# Tuning a minibinder against an HTH domain-containing protein

How can a small helical protein cover a surface that is partly oily helix and partly loop, with charged groups scattered among them? Nonpolar side chains must fit without crowding, while polar ones need a partner or access to water. That was the problem facing a 66-residue minibinder designed against an HTH (helix-turn-helix) domain-containing protein.

Target sequence: MGTFISTKGRYAIRFLIDLAEHADEERIPLKDVAERQKISLKYLETFMPSLVKAGLVSGSHGKGGGYSLLRSPSQIMIGTVLRVTEGSIATVACLENGGVECERAAYCKTLPMWRKLDSLITEYLDSVSLQDLIDGTSTEQAPCPFDILPEDSSQL

Starting binder: SEEELEEKALKYFRRIAREEGVEGLFNFMLRQIKRMIRYARRKGYVNPEKFFIMIEAFLEVMEENQ

Backbone model:
Amino acid sequence: MGTFISTKGRYAIRFLIDLAEHADEERIPLKDVAERQKISLKYLETFMPSLVKAGLVSGSHGKGGGYSLLRSPSQIMIGTVLRVTEGSIATVACLENGGVECERAAYCKTLPMWRKLDSLITEYLDSVSLQDLIDGTSTEQAPCPFDILPEDSSQL
Amino acid sequence: SEEELEEKALKYFRRIAREEGVEGLFNFMLRQIKRMIRYARRKGYVNPEKFFIMIEAFLEVMEENQ
């Protein structure tokens, strides 16, 4: 079993939050983010091209360089960030690339349910913005998902 | 802590899998994610790290019951 969301995806989210929280600075040196977030500078550098290509950040390497967000944190969905850094968000290998090349699709009794689960996961991640994370951090710990109302309740 | 949350999730999901089968656990997860979507859209409940831990625990229990 592998990790559902890799270190790259998790660190990209932390990086973008750091940029948003320090947006009063015009450009934020990558070294400063690395120090604040306890992420190696070299590792941050590995996914900057992907974030730049996706239009999420602007900036450059080198002395006097730095990065800034290109979009409002409320317009950056977590699902978008993860697709940029992970390629796809799939719970099982058969669903990577939409499951088109899964040789066991005809035998897999649970594939339809996995497709439904992946669809809901995607919908959730596309419902959470970077701003929501920033606001949530300041609002206190959100309840554990298992503390949600009993199964037969449809509303809070 | 995140470790405590992971252990709680594993214990809870293992119990559901024992009592309701793999299909019951799957249906439970679908319902929980639907609730989380509603909360996220209302801006009331968003914690992606706990969500990732929950999904990872679910995937581990599903693998145990193959």

All structures and binding effects here were predicted by computation, and none was measured. Each variant was built from the current lead, the best design so far, and compared with it. Mutations always refer to the binder.

## 1. E56D

Glu56, in the binder's third helix, touched the target's Phe4, hydrogen-bonded to its backbone and formed a salt bridge with target Arg10. Shortening it to aspartate was expected to enhance affinity, and this variant became the current lead.

Asp56 kept the hydrogen bond and met target Thr3, although this model lacked the salt bridge. A shorter, less flexible side chain may have held the backbone bond at lower cost.

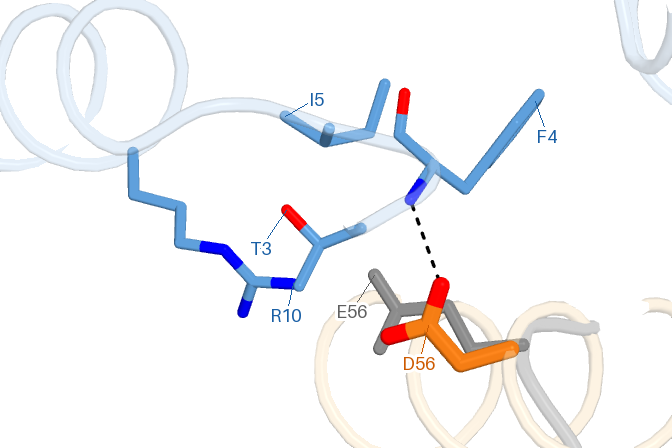
E56D beside target Thr3, Phe4, Ile5 and Arg10, with the old side chain gray, the new one orange and target residues blue. The close-ups each come from a single predicted structure, whose polar contacts are dashed; the discussion ignores those that don't recur across predictions.

## 2. I55V

Binder Ile55, also in helix 3, lay against the target's Phe4 and Ile121. Trimming it to valine left predicted affinity about the same, so the lead stood. Val55 reached only Phe4, suggesting that the Ile121 contact was dispensable.

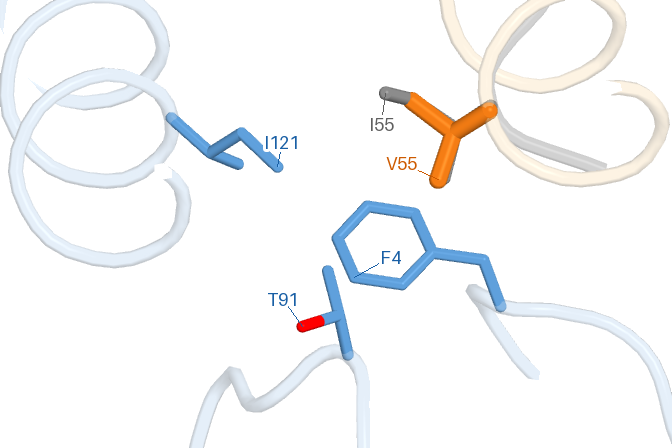
I55V with target Phe4, Thr91 and Ile121.

## 3. F52H

The binder's Phe52, in helix 3, nestled among target Phe4, Ile5, Arg10 and Leu82. Histidine here was expected to reduce affinity sharply and was rejected.

His52 retained Ile5 and Arg10 but lost Phe4 and Leu82. Its smaller, polar ring was probably a poor exchange in a largely oily pocket, where burying nitrogen atoms without partners is costly.

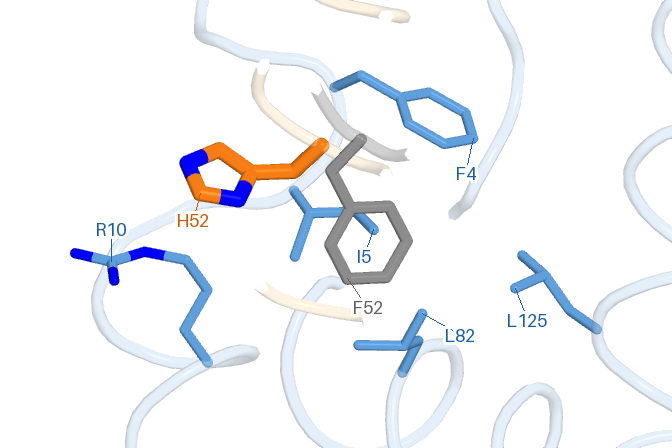
F52H among target Phe4, Ile5, Arg10, Leu82 and Leu125.

## 4. F13S

Phe13, in binder helix 1, only grazed the target's Leu149. Serine was expected to hurt binding badly, and phenylalanine stayed.

Ser13 made no lasting target contact, but so small a loss hardly explained the result. The ring may have supported the binder's own fold, which positions the residues that do meet the target.

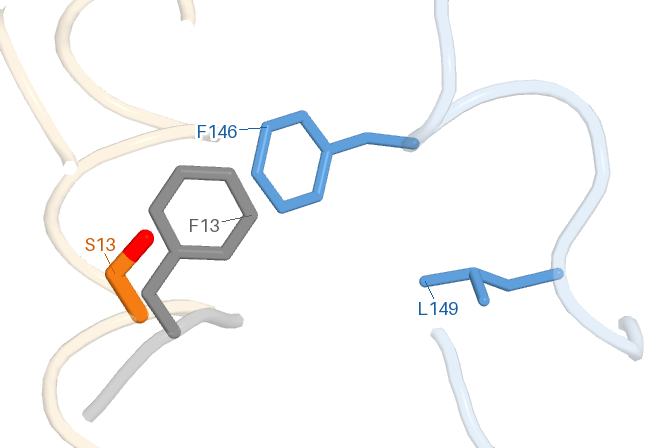
F13S near target Phe146 and Leu149.

## 5. M54F and F58L

In binder helix 3, Met54 touched target Phe146 and Leu149, while Phe58 rested on target Trp114 and Leu117. Changing both was expected neither to help nor to hurt, and the lead was kept.

Phe54 held on to Phe146 and Leu58 to Trp114, while binder Ile33 picked up Leu117. Both positions remained hydrophobic, which may have made the rearrangement tolerable.

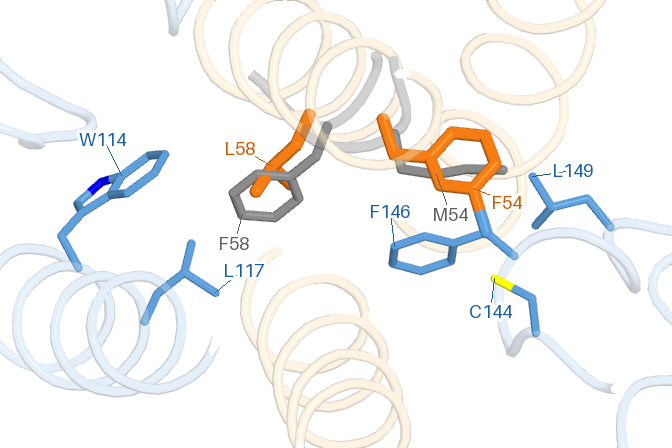
M54F and F58L with target Trp114, Leu117, Phe146 and Leu149.

## 6. R15Q

Arg15, in the binder's first helix, had no persistent target partner. Glutamine brought no appreciable change in expected affinity and was not adopted. It found no partner either, so this charge apparently mattered little.

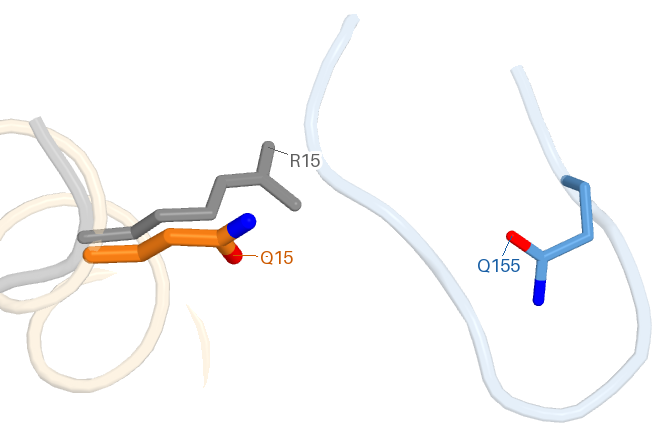
R15Q near target Gln155.

## 7. R35I

Binder Arg35, in helix 2, leaned on the target's Pro145. With isoleucine, predicted binding was essentially unchanged, and the lead remained.

Ile35 lost that contact, while binder Leu5 and Ala9 met target Phe146. The target's C-terminal loop seemed able to settle in several comparable ways.

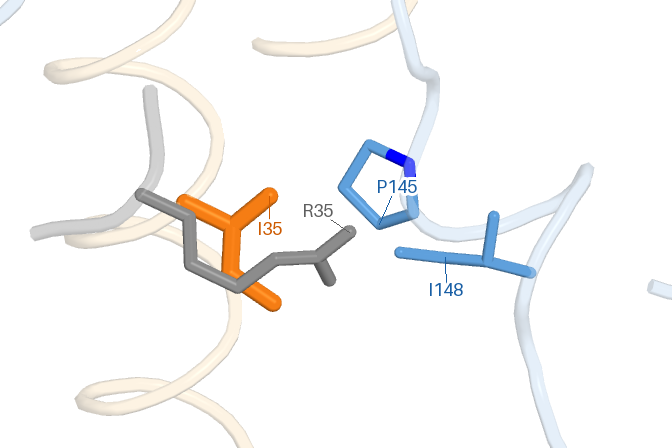
R35I beside target Pro145 and Ile148.

## 8. A9G and N47L

Binder Ala9, in helix 1, brushed target Leu149, and Asn47, in the loop between helices 2 and 3, brushed target Tyr124. Together, the mutations were expected to reduce affinity greatly and were discarded.

Gly9 had no stable contact. Leu47 lay against Tyr124 and made a backbone hydrogen bond to it, but the binder shifted, separating its Leu30 from target Leu120 and its Met36 from Tyr124. Glycine may have weakened the helix, or leucine may have forced the shift; the pair could not distinguish these causes.

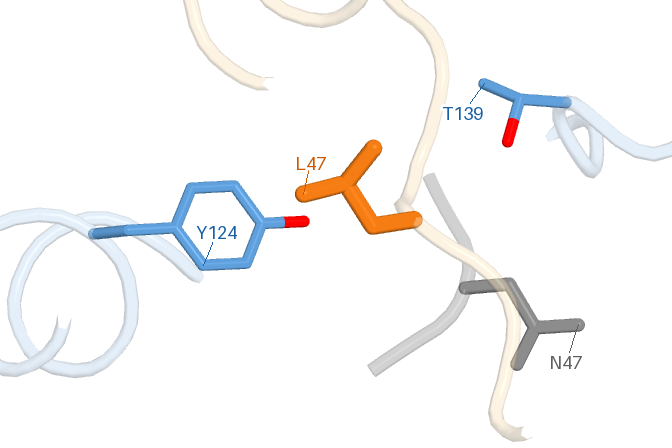
N47L with target Tyr124 and Thr139.

## 9. G44K and P48L

Gly44, in the same binder loop, made no regular target contact, and Pro48, at the start of helix 3, touched target Leu133. This pair was expected to help binding. It joined E56D in the new current lead.

Lys44 formed a backbone hydrogen bond with target Ser138, and Leu48 reached target Ile78 as well as Leu133. Better loop anchoring and fuller hydrophobic packing were both plausible reasons, but neither mutation was tested alone.

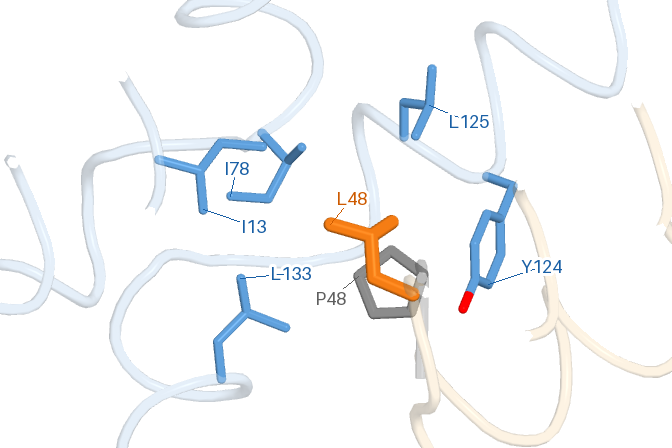
P48L among target Ile13, Ile78, Tyr124, Leu125 and Leu133.

## 10. F26M and K43V

The binder's Phe26, in helix 2, covered target Met113, Trp114 and Leu117, while its loop residue Lys43 formed a salt bridge with target Asp132. The double mutation was expected to reduce affinity, so it was dropped.

Met26 kept the same neighbors, whereas Val43 lost the bridge. Either could have mattered: a flexible methionine may fill a patch less snugly than a ring, and valine cannot pair with a charge.

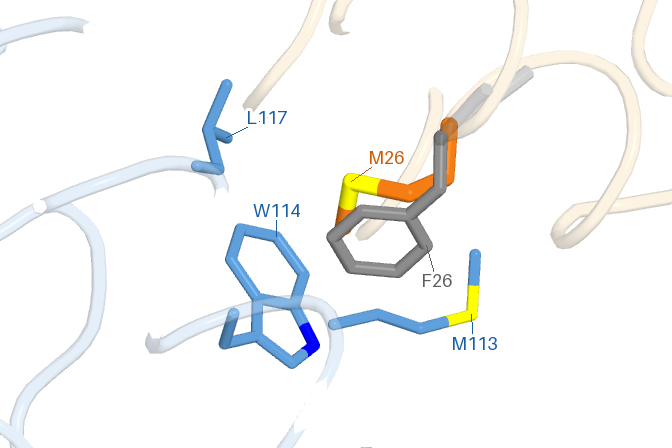
F26M against target Met113, Trp114 and Leu117.

## 11. A9F

In the current lead, helix 1 residue Ala9 had no steady contact with the target. Enlarging it to phenylalanine made little difference to expected affinity, and alanine was retained. The ring reached target Phe146, but this peripheral contact apparently added little.

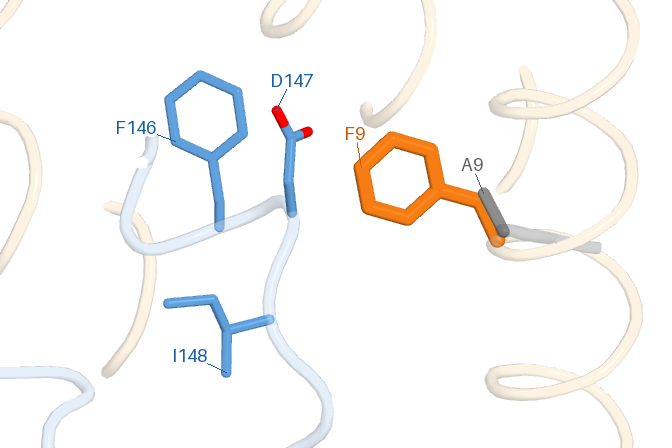
A9F near target Phe146, Asp147 and Ile148.

## 12. K34R

Binder Lys34, in helix 2, rested against the target's Leu120. Arginine was expected to bind about equally well and was not carried forward.

Arg34 preserved the contact, as its similar nonpolar stem would allow. Its positive tip approached target Lys116, a like charge, without an evident penalty.

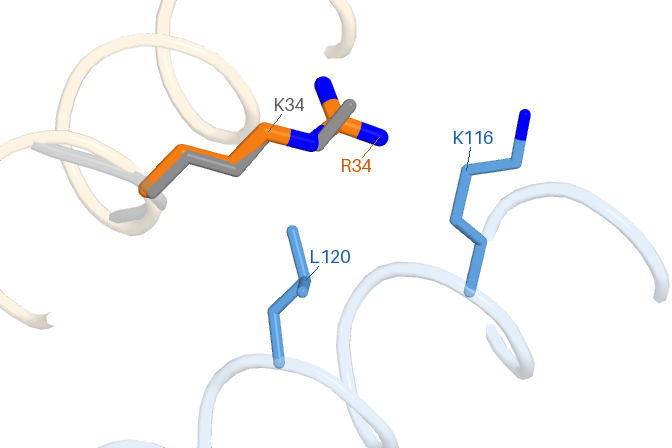
K34R beside target Lys116 and Leu120.

## 13. R42G and K43V

Arg42, ending binder helix 2, had no regular partner, while neighboring Lys43 paired with target Asp132. Replacing both left predicted affinity roughly level, and the lead held.

Neither new residue engaged the target, though binder Val46 now touched Asp132. The salt bridge thus looked expendable, casting suspicion on F26M in variant 10 without proving it responsible.

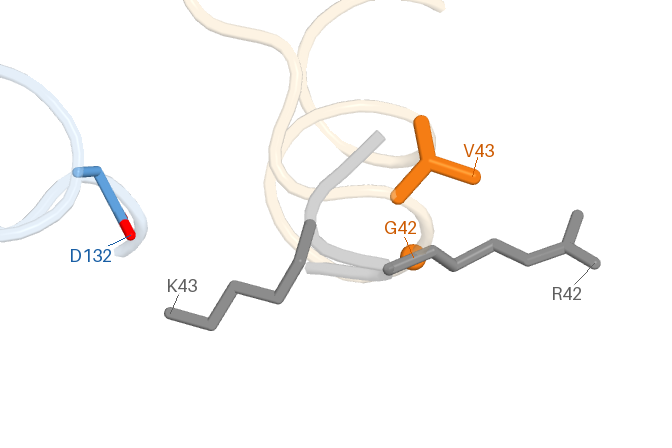
R42G and K43V near target Asp132.

## 14. K43V and Y45L

In the binder's loop, Lys43 bridged to target Asp132, and Tyr45 lay along target Ala142 and Cys144. No real gain or loss in affinity was expected from this pair, and it was set aside.

The bridge disappeared again, and Leu45 moved to target Pro145. Leucine may have supplied enough nonpolar surface to stand in for the ring.

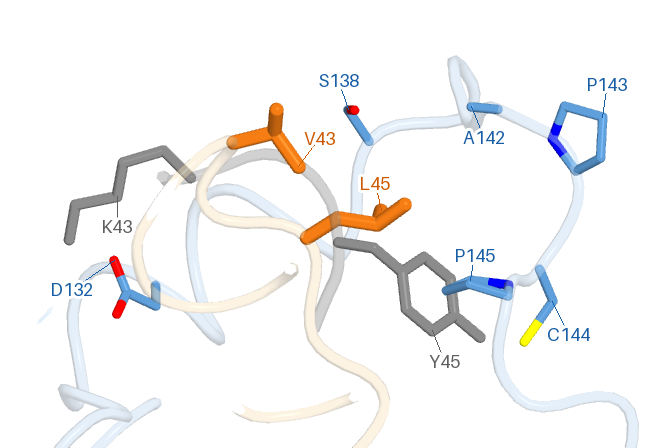
K43V and Y45L with target Asp132, Ala142, Cys144 and Pro145.

## 15. I33Y and Y45L

Binder Ile33, in helix 2, touched target Leu120, and Tyr45 contacted target Ala142 and Cys144. This combination was expected to hurt binding severely, leaving the lead in place.

Tyr33 spread across target Leu117, Leu120 and Ile121, but binder Leu30 lost Leu120, and Leu45 merely skimmed the surface. Because Y45L had been tolerated in variant 14, crowding by the bulky, polar-tipped tyrosine was the likelier cause, though I33Y was never isolated.

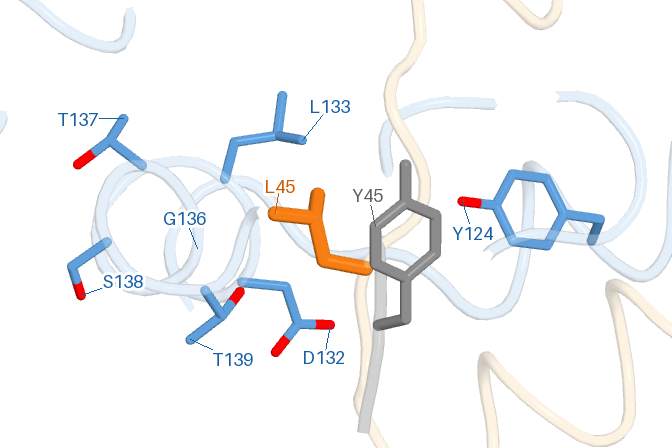
Y45L near target Tyr124, Asp132, Leu133 and Gly136.

## 16. I53T

Ile53, in binder helix 3, did not engage the target. Threonine was expected to be neutral for binding and was not kept. It too stayed clear of the target, which probably explained the indifference.

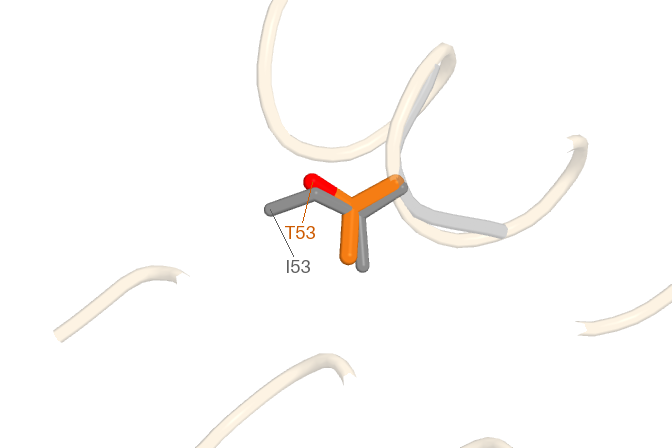
I53T, with no target residue close enough to be drawn.

## 17. A9F and N47V

The binder's Ala9 lacked a steady partner, and its loop residue Asn47 lightly touched target Tyr124. Expected affinity hardly moved with these mutations, so the lead was unchanged.

Phe9 made no lasting contact this time, and Val47 only grazed target Tyr124 and Ile148. Unlike variant 8, this pair showed that both positions could accept substitution.

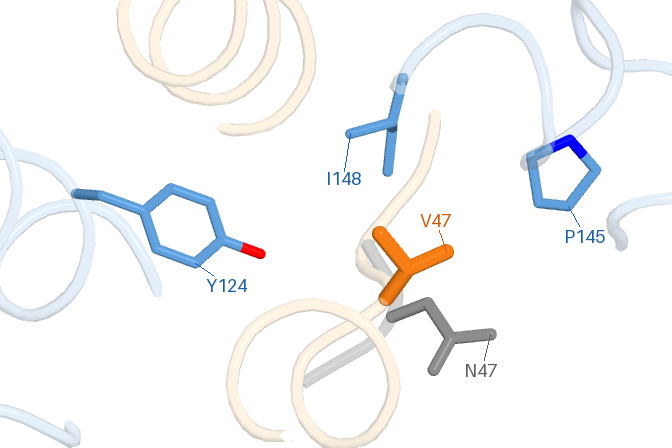
N47V near target Tyr124, Pro145 and Ile148.

## What this target wants from a binder

Variant 9, carrying E56D, G44K and P48L, was the best design overall and was expected to bind better than the start.

Final binder: SEEELEEKALKYFRRIAREEGVEGLFNFMLRQIKRMIRYARRKKYVNLEKFFIMIDAFLEVMEENQ

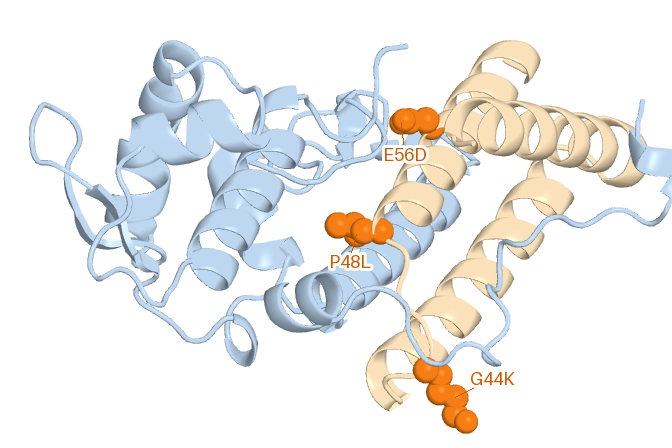
The final complex, with the target pale blue, the binder pale orange and side chains that differ from the start as orange spheres.

The predictions favored a broad hydrophobic face built from binder helices 2 and 3. Phe26, Leu30, Ile33, Ile37, Phe51 and Phe58 covered the target helix running from Met113 to Leu125, while Phe52 filled the pocket by target Ile5 and Leu82. Position 52 preferred a nonpolar ring to histidine, whereas position 55 accepted a smaller aliphatic side chain. Leucine at 48, reaching target Ile78, was favored together with lysine at 44.

Among polar contacts, the models preferred a short acid at binder position 56, bonded to the backbone of target Phe4; in the final model it also paired with target Arg10. The binder's Lys43 salt bridge appeared optional, and the substitutions tried at 15, 35 and 53 mattered little.

The predictions argued against histidine at binder position 52 and serine at 13, even though Phe13 hardly met the target. More tentatively, since each came with another mutation, they discouraged tyrosine at 33, methionine at 26, and glycine at 9 combined with leucine at 47. Throughout, they favored added contacts only when the existing fit survived.